Client: The target is holo-[acyl-carrier-protein] synthase from Buchnera aphidicola: MSIIGIGIDFVEILRIKNIFLKYGDKFARKILSTEEWKKYILIDDSISFLAKKFVAKEAASKALGTGINHQITFNQLEFYKNKSGKPKLRFLKHALKKSKEIQCKSIHVSISDQKLYAYALVILEN

The starting binder is an antibody Fv: VH: QITLKESGPTLVKPTQTLTLTCTFSGFSLSSSSIRLSWIRQPPGKALEWLASINGLDIKEYNPSLKSRLTVTKDTSKNQVVLTMTNMDPVDTATYYCARSGTTLILYWGQGTLVTVSS VL: DIQMTQSPSSLSTSVGDRVTITCRASQDINTLLAWYQQKPGKAPKLLIYDASKLQSGVASRFSGSGSGTDFTFTISSLQPEDVATYFCQQLETTYLTFGQGTKLEIK

A model of the two together, with the target as the first chain:
């Protein structure tokens, strides 16, 4: 097993709030997968949820080595929690194809936030 | 305990402006993304969404009625107010206040019947 | 916007019977559908979301199924307290749309 990709990122939560004030749920639909949308419609704190997803997806795209582009889009990088509350990542569509091309077998995720920022780290192993 | 209650006139004459107030308790709308919606149901017909407002003051309106609708909030009074201009007999309906996150409605008011007639 | 067509508009059946109500969306909404119960003179109550997930505190005789455009709501064994109007809602868009409702009565 070796590390084949690492991505780290952070975002100002105020930046996410300002995007949301301008675009509302159109922004959320652009960055969320269908399964993430199902969770999003149940929550009270849209800004915190979106900030964590945004930064985690930026980190995941860096770990893939692609960044967000025409093929690898936000909604293809699906984050969820297992039963113990641990964050997990699943690749969809073009992102899944890319993960198979680099022979990704294990994915490690850490997501954190505080008042001003959200942070994410994604590590891919073969 | 979360509650919502609609209040306002039950009889309105054609061309008049309807003003409905939703008074809620058990939560705050200040700076939250919680959404309050106005939804109506004409007798024997489907529910029709009118307008929504959230704690960040983001407002959405049904496009077919947008020119007639205004939604506002007063967070200090825990109230959301709907104004609908130029009422017509076809606007006779039960008007509901409802709370949702984004789309899923967890809490509904009991509704208030508004009759529009001469 | 997404149109929701619900059937039947009314239904009369006996205690203990299985009740089935259907809802059809004008476009694919995945499993993004909710079912509500409104008893006479009372506020509506959420029963089911995400097509099949039971809301906390809802009796297990209520269930939902379906995906895409076709959805079914079922009461496995009708009880007297289930007299109500039932309606669906799509959860896909913030332009909220609803089925017209099914009034359920007991013979």
């Amino acid at each position: 097993m070796s590390i084949i990709g690492i991505g780290i990122d952070f975002v100002e939560i105020l930046r996410i709030k300002n995007i949301f004030l301008k675009y509302g749920d159109k922004f959320a639909r652009k960055i969320l997968s269908t399964e993430e949308w199902k969770k999003y419609i149940l929550i009270d704190d849209s800004i915190s949820f979106l900030a964590k997803k945004f930064v985690a997806k930026e980190a995941a795209s860096k770990a893939l080595g692609t960044g967000i582009n025409h093929q690898i889009t936000f909604n293809q990088l699906e984050f969820y929690k297992n039963k113990s509350g641990k964050p997990k990542l699943r690749f969809l569509k073009h992102a899944l194809k890319k993960s198979k091309e680099i022979q990704c077998k294990s994915i490690h995720v850490s997501i954190s936030d505080q008042k001003l920022y959200a942070y994410a780290l994604v590590i891919l192993e073969n | 305990q979360i509650t919502l209650k609609e209040s306002g006139p039950t009889l309105v004459k054609p061309t008049q402006t309807l003003t409905l107030t939703c008074t809620f308790s058990g939560f705050s709308l200040s700076s939250s993304s919680i959404r309050l919606s106005w939804i109506r149901q004409p007798p024997g017909k489907a529910l029709e969404w009118l307008a929504s407002i959230n704690g960040l003051d983001i407002k959405e309106y049904n496009p077919s009625l947008k020119s007639r609708l205004t939604v506002t909030k007063d967070t200090s009074k825990n109230q959301v107010v709907l104004t609908m201009t130029n009422m017509d007999p076809v606007d006779t309906a039960t008007y509901y206040c409802a709370r949702s996150g984004t789309t899923l409605i967890l809490y509904w008011g009991q509704g208030t019947l508004v009759t529009v007639s001469s | 916007d997404i149109q929701m067509t619900q059937s039947p508009s009314s239904l009369s059946t006996s205690v203990g019977d299985r009740v089935t109500i259907t809802c059809r969306a004008s476009q694919d909404i995945n499993t993004l559908l909710a079912w509500y119960q409104q008893k006479p003179g009372k506020a509506p109550k959420l029963l089911i979301y995400d097509a099949s997930k039971l809301q906390s505190g809802v009796a297990s005789r209520f269930s939902g199924s379906g995906s895409g455009t076709d959805f079914t709501f079922t009461i496995s064994s009708l009880q007297p307290e289930d007299v109500a109007t039932y309606f669906c809602q799509q959860l896909e868009t913030t332009y909220l749309t609803f089925g017209q409702g099914t009034k359920l009565e007991i013979k």

Where does it sit?

Consultant: On helices bearing F20, L21, D25 and W37 through L42, and on the loop around D44. Every structure and binding effect here is a computed prediction, not a measurement. Numbering is sequential along each chain; binder residues are marked VH or VL, and unmarked ones are the target's.

Client: The first candidate has VH E60Y and VL T94S. The glutamate sits near like-charged D25, which the threonine touches. Should I expect binding to stay intact or change?

Consultant: Expect it to stay intact, so the start remains our baseline, the best design so far. Tyrosine rests against D25 and serine hydrogen-bonds to it, but lost salt bridges to D44 and K38 may offset the relieved repulsion.

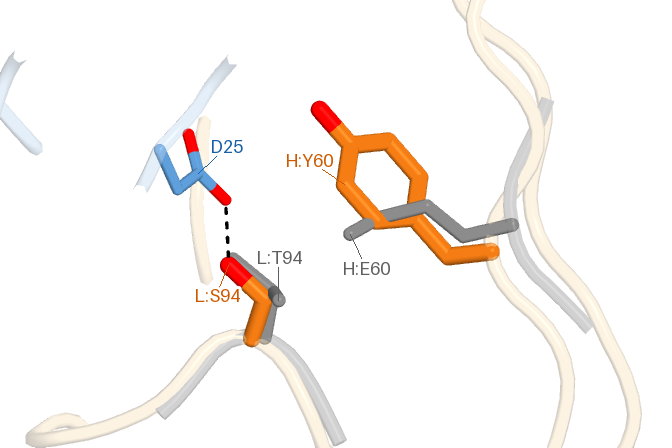
VH E60Y and VL T94S beside D25, with old side chains gray, new ones orange and target residues blue. These views use one predicted model apiece and draw its polar contacts as dashes; the text goes by what most predictions agree on, which may be fewer bonds.

Client: Next come VH G101M and VH T102Y. The glycine grazes I41 and I43; the threonine lies against W37, Y40 and I41. Is this candidate worse?

Consultant: Yes, it is predicted to be far worse. No reliable pose emerges, so crowding is only a guess, and neither substitution can be blamed alone.

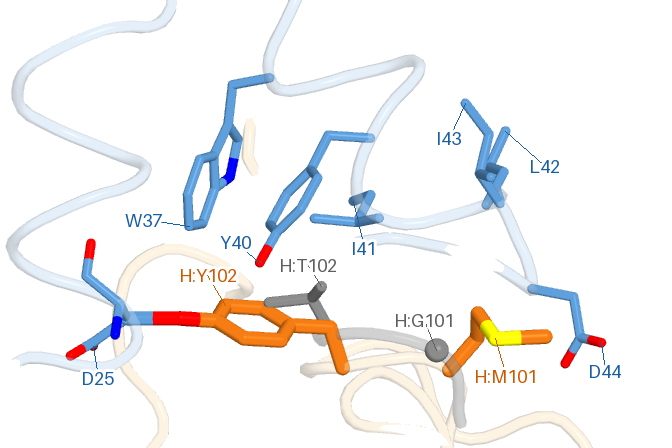
VH G101M and VH T102Y with W37, Y40, I41 and I43.

Client: Rate VH T102M alone, replacing that same threonine against W37, Y40 and I41.

Consultant: Harmful, by prediction. Methionine keeps Y40 and I41 and reaches F20, but leaves W37, while VH R35 loses its salt bridge to D25. The longer side chain may shift the fit.

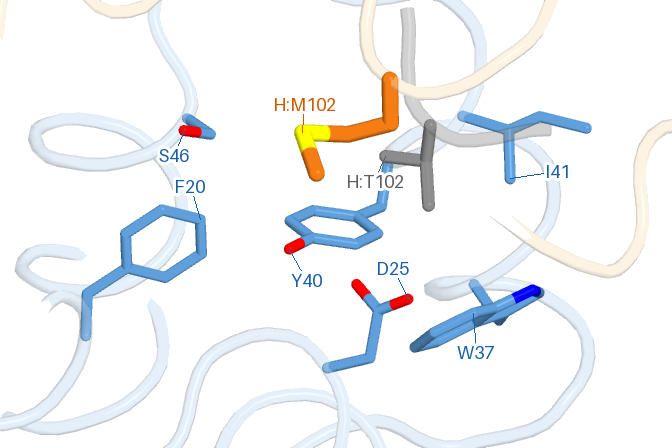
VH T102M among F20, W37, Y40 and I41.

Client: Take VH S33G, VH G101L and VL T94S together. The serine hydrogen-bonds to D44 and S46, the glycine skims I41 and I43, and the threonine touches D25. Would this bind less well?

Consultant: No, it is predicted to bind better, and becomes the baseline. VH G33 bonds backbone to backbone with D44, VH L101 meets L42 and D44, and VL S94 hydrogen-bonds to D25. Glycine may let the loops fit more closely, though this candidate cannot apportion credit.

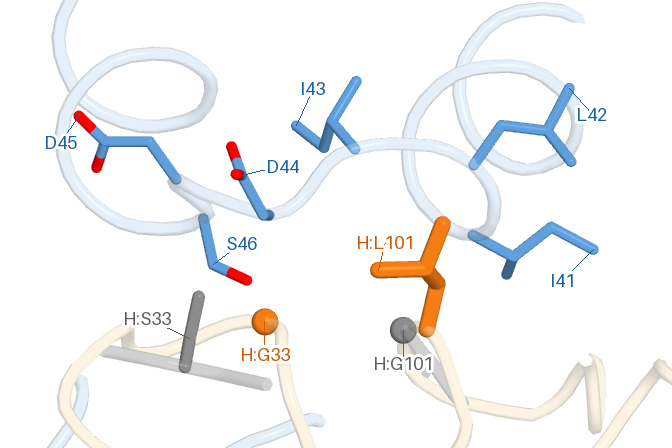
VH S33G and VH G101L near L42, D44 and S46.

Client: On this baseline, VH T102 contacts W37 and I41. Should I expect VH T102Y alone to change binding?

Consultant: Expect a change for the worse. Tyrosine hydrogen-bonds to Y40 and keeps I41 but, like methionine, loses W37. This spot seems to suit a small side chain.

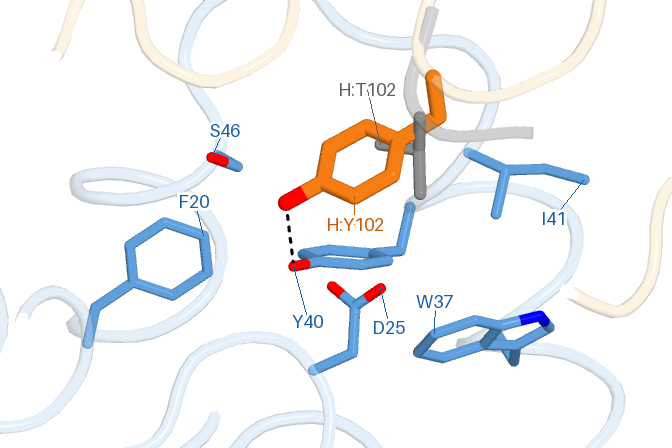
VH T102Y beside W37, Y40 and I41.

Client: VH T103 only brushes W37 and I41. Is VH T103R worse than the baseline?

Consultant: Yes, far worse in the prediction. Arginine lies against both and forms a salt bridge with D25, but VH R35 loses its own. The newcomer may displace an established partner.

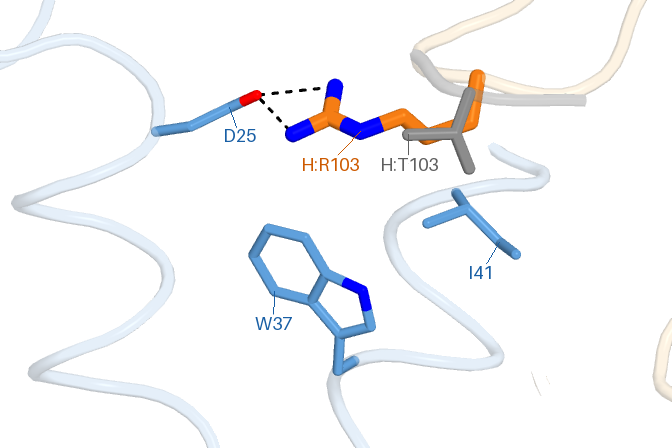
VH T103R with D25, W37 and I41.

Client: Rate the reversion VH G33S, given that the glycine's backbone bonds to D44 and S46.

Consultant: Most likely harmful, as modelled. Serine bonds to I43 and S46, but the backbone pairing with D44 disappears. That suggests glycine contributes to the earlier gain by permitting this pairing.

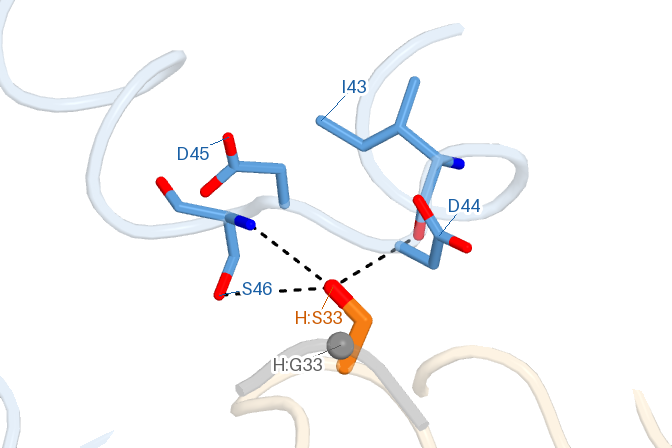
VH G33S beside I43, D44, D45 and S46.

Client: VL N30 touches T34 and hydrogen-bonds to K38, while VL S94 bonds to D25. Would VL N30T with VL S94Q bind less well?

Consultant: Yes, less well by prediction. Threonine keeps only T34, glutamine hardly reaches the target, and the bridge from VH R35 to D25 goes too. These polar losses probably matter, but the two substitutions cannot be separated.

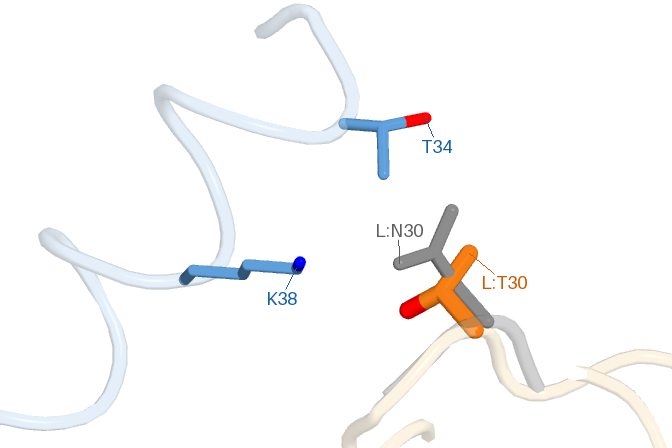
VL N30T near T34 and K38.

Client: VH R35 forms that salt bridge with D25. Should I expect VH R35K to leave binding intact?

Consultant: Expect a slight change for the better, and it joins the baseline. Lysine keeps the bridge and VH S32 gains contacts with F20 and S46, though VL S94 loses its bond to D25. The smaller cation may fit a little more easily.

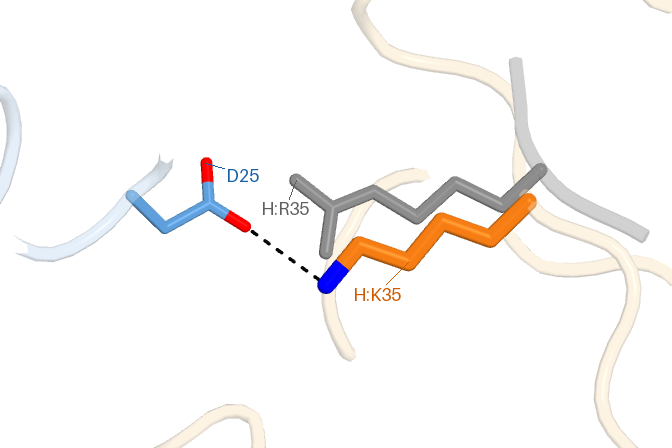
VH R35K facing D25.

Client: Now VH I34Y, VH L104W and VL T31Y. The isoleucine rests on D44, the leucine grazes I41 and L42, and the threonine bonds to K38. Is this candidate worse?

Consultant: Yes, it is computed to be far worse, with no dependable pose to interpret. Three aromatics may be too bulky together, but the culprit is unknown.

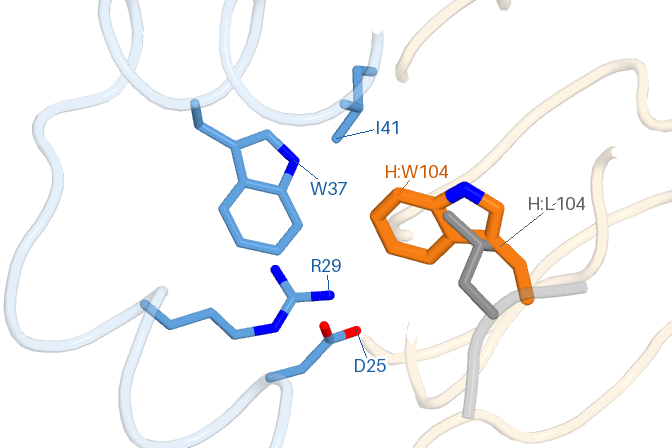
VH L104W with D25, R29, W37 and I41, the old binder overlaid on the new pose.

Client: Rate VH I58V, where the isoleucine lies against F20 and L21.

Consultant: Slightly beneficial in the prediction, so it is carried forward. Valine touches the same hydrophobic pair, and the contacts do not explain the gain.

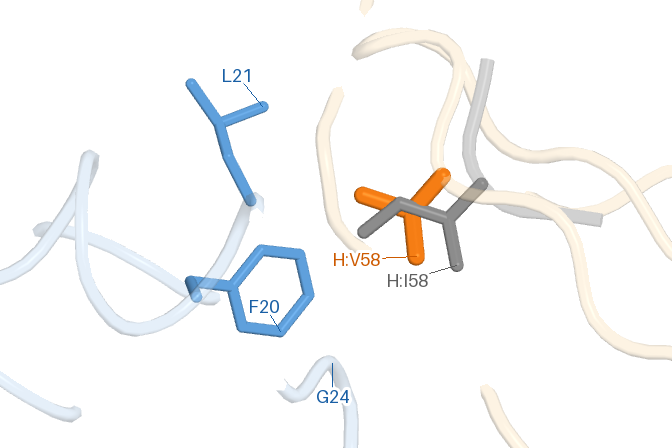
VH I58V by F20, L21 and G24.

Client: VH L101 contacts L42 and D44. Would the reversion VH L101G bind less well?

Consultant: No, it is expected to bind about as well, and the baseline keeps leucine. Glycine merely skims I41, so leucine's contacts seem dispensable here.

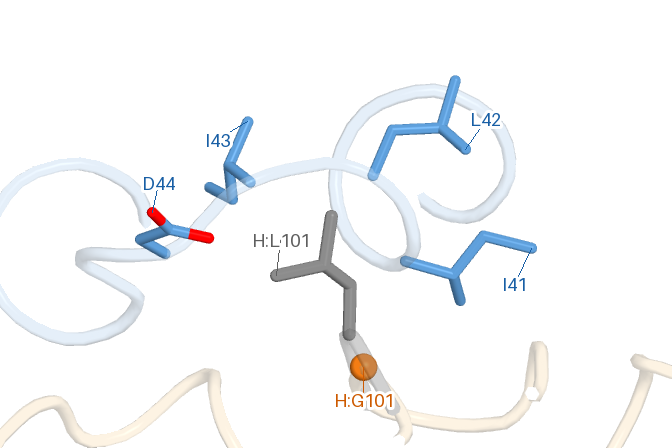
VH L101G alongside I41, L42, I43 and D44.

Client: VL E92 has a salt bridge with R29. Should I expect VL E92R to change binding?

Consultant: Expect it to stay intact, with the baseline unchanged. Arginine puts a like charge near R29, but its backbone bonds to W37. Either that compensates or the bridge is worth little.

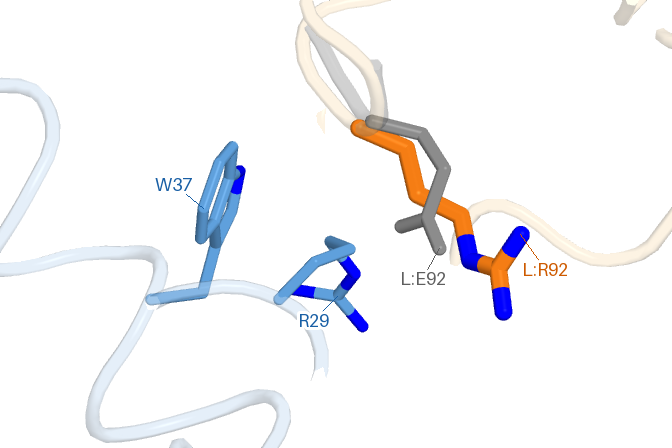
VL E92R near R29 and W37.

Client: Consider VH S32N and VL Y49L. The serine touches F20 and bonds to S46 and I47; the framework tyrosine rests on L42. Is this candidate worse?

Consultant: No, it is predicted to be equivalent, and is not adopted. Asparagine trades F20 for D45 while keeping the hydrogen bonds, and leucine still covers L42. Each appears to do its predecessor's main job.

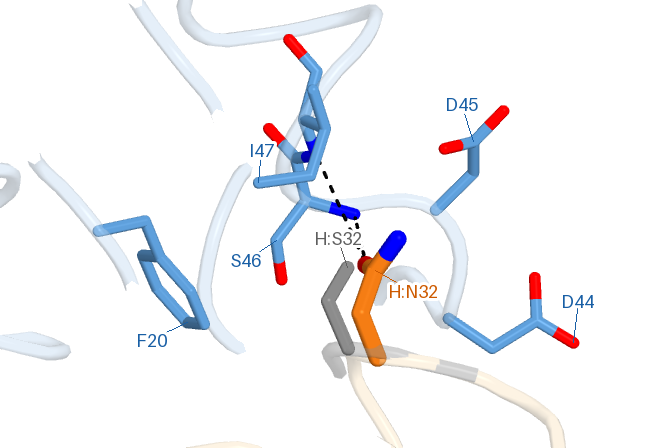
VH S32N among F20, D45, S46 and I47.

Client: Rate VH K35N with VL N30R. The lysine pairs with D25; the old asparagine touches T34 and bonds to K38.

Consultant: Very harmful, as modelled. VH N35 makes no lasting contact, while VL R30 bonds to T34 but loses K38 and approaches like-charged R29. Both the lost bridge and the new repulsion could contribute.

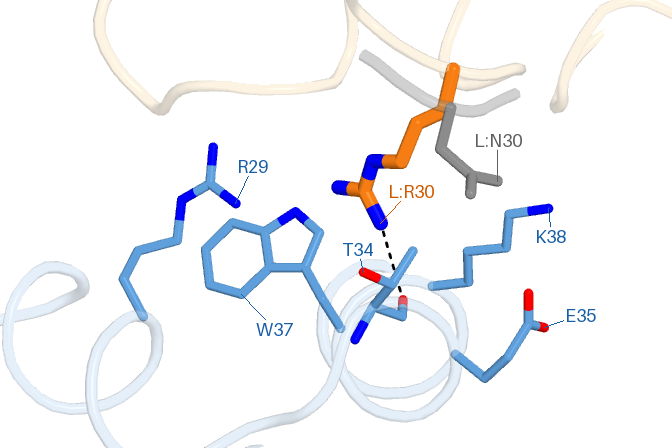
VL N30R with R29, T34 and K38.

Client: Would VH K35H alone, replacing the same partner of D25, bind less well?

Consultant: No, about as well by prediction, and lysine stays. Histidine hydrogen-bonds to D25, suggesting that this position needs a polar link to the aspartate, though not necessarily a salt bridge.

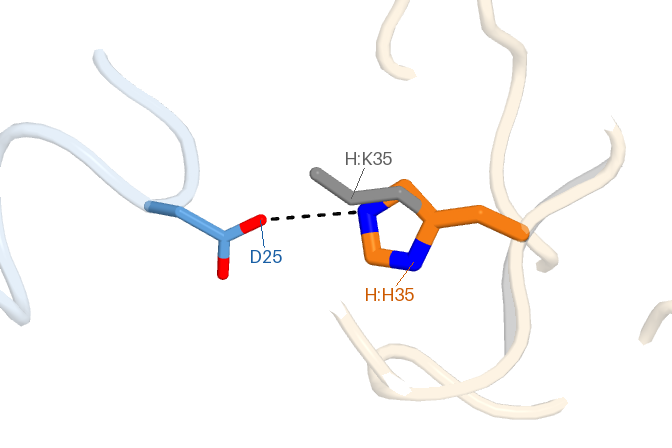
VH K35H facing D25.

Client: VH S31 touches D44, and VH E60 still sits near D25. Should I expect VH S31K with VH E60Y to change binding?

Consultant: Expect a slight change for the better; both enter the baseline. Lysine adds a salt bridge to D44, while tyrosine lies against G24 and D25 and bonds to the latter's backbone. Both plausibly suit these acidic spots. VH E60Y brings no gain in its earlier pairing, which hints at the lysine, but neither is tested alone.

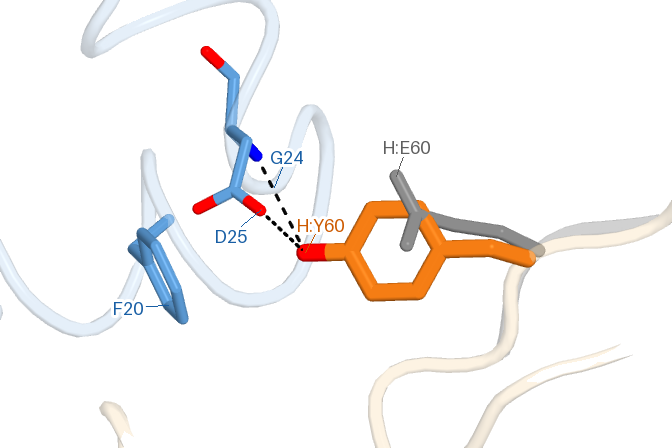
VH E60Y beside F20, G24 and D25.

Client: VL N30 still touches T34 and bonds to K38. Is VL N30D worse than the baseline?

Consultant: No, it is computed to be equivalent, so asparagine stays. Aspartate forms a salt bridge with K38 but sits near E35, and attraction and repulsion may cancel.

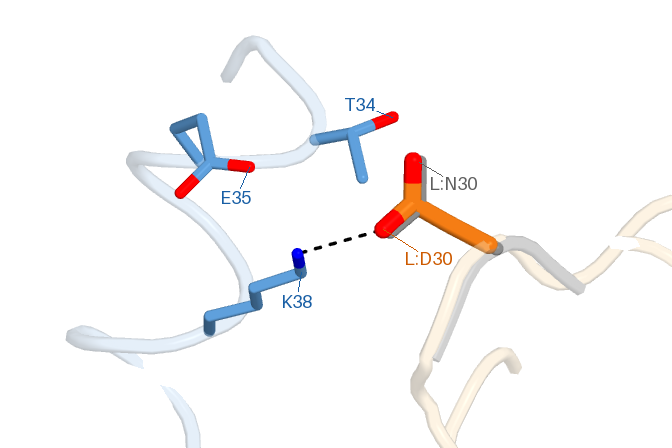
VL N30D near T34, E35 and K38.

Client: Which design comes out best overall?

Consultant: The one carrying VH S31K, VH S33G, VH R35K, VH I58V, VH E60Y, VH G101L and VL T94S. It is predicted to bind far better than the start, with a confidently modelled interface.

Its sequence is: VH: QITLKESGPTLVKPTQTLTLTCTFSGFSLSKSGIKLSWIRQPPGKALEWLASINGLDVKYYNPSLKSRLTVTKDTSKNQVVLTMTNMDPVDTATYYCARSLTTLILYWGQGTLVTVSS VL: DIQMTQSPSSLSTSVGDRVTITCRASQDINTLLAWYQQKPGKAPKLLIYDASKLQSGVASRFSGSGSGTDFTFTISSLQPEDVATYFCQQLETSYLTFGQGTKLEIK

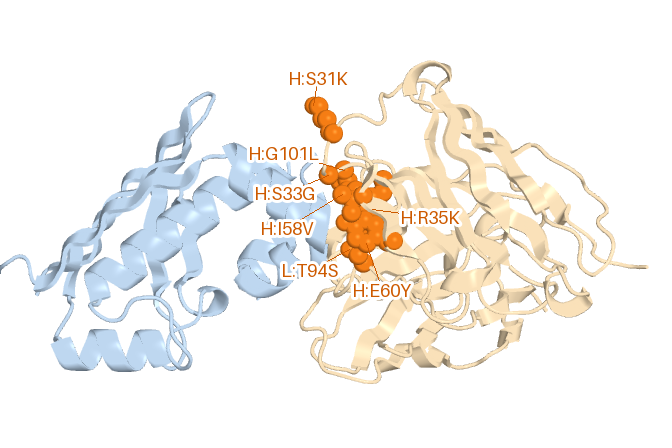
The whole final complex, with the target pale blue, the binder pale orange and side chains that differ from the start as orange spheres.

Client: So what does this target want from a binder?

Consultant: The predictions favor good partners for its two aspartates, D44 and D25. At the D44 loop, that means VH G33, whose backbone pairs with the target's, and possibly the positive charge of VH K31. For D25, it means a side chain at VH 35 that can reach it and bond: lysine or histidine, with arginine slightly behind lysine. VH Y60 and VL S94 also meet D25, though their separate worth is unknown.

On the hydrophobic patches, they favor modest side chains: VH L56 and VH V58 against F20 and L21, and VH T102 against W37, Y40 and I41. VL L32 and VL L91 add contacts along that helix, while asparagine or aspartate at VL 30 engages K38. VH 101 and VL 92 look more tolerant.

They disfavor methionine or tyrosine at VH 102, arginine at VH 103, and the aromatic trio at VH 34, VH 104 and VL 31. Above all, they argue against changes that break the link between VH 35 and D25, a loss shared by several poorer candidates even when they gain other contacts.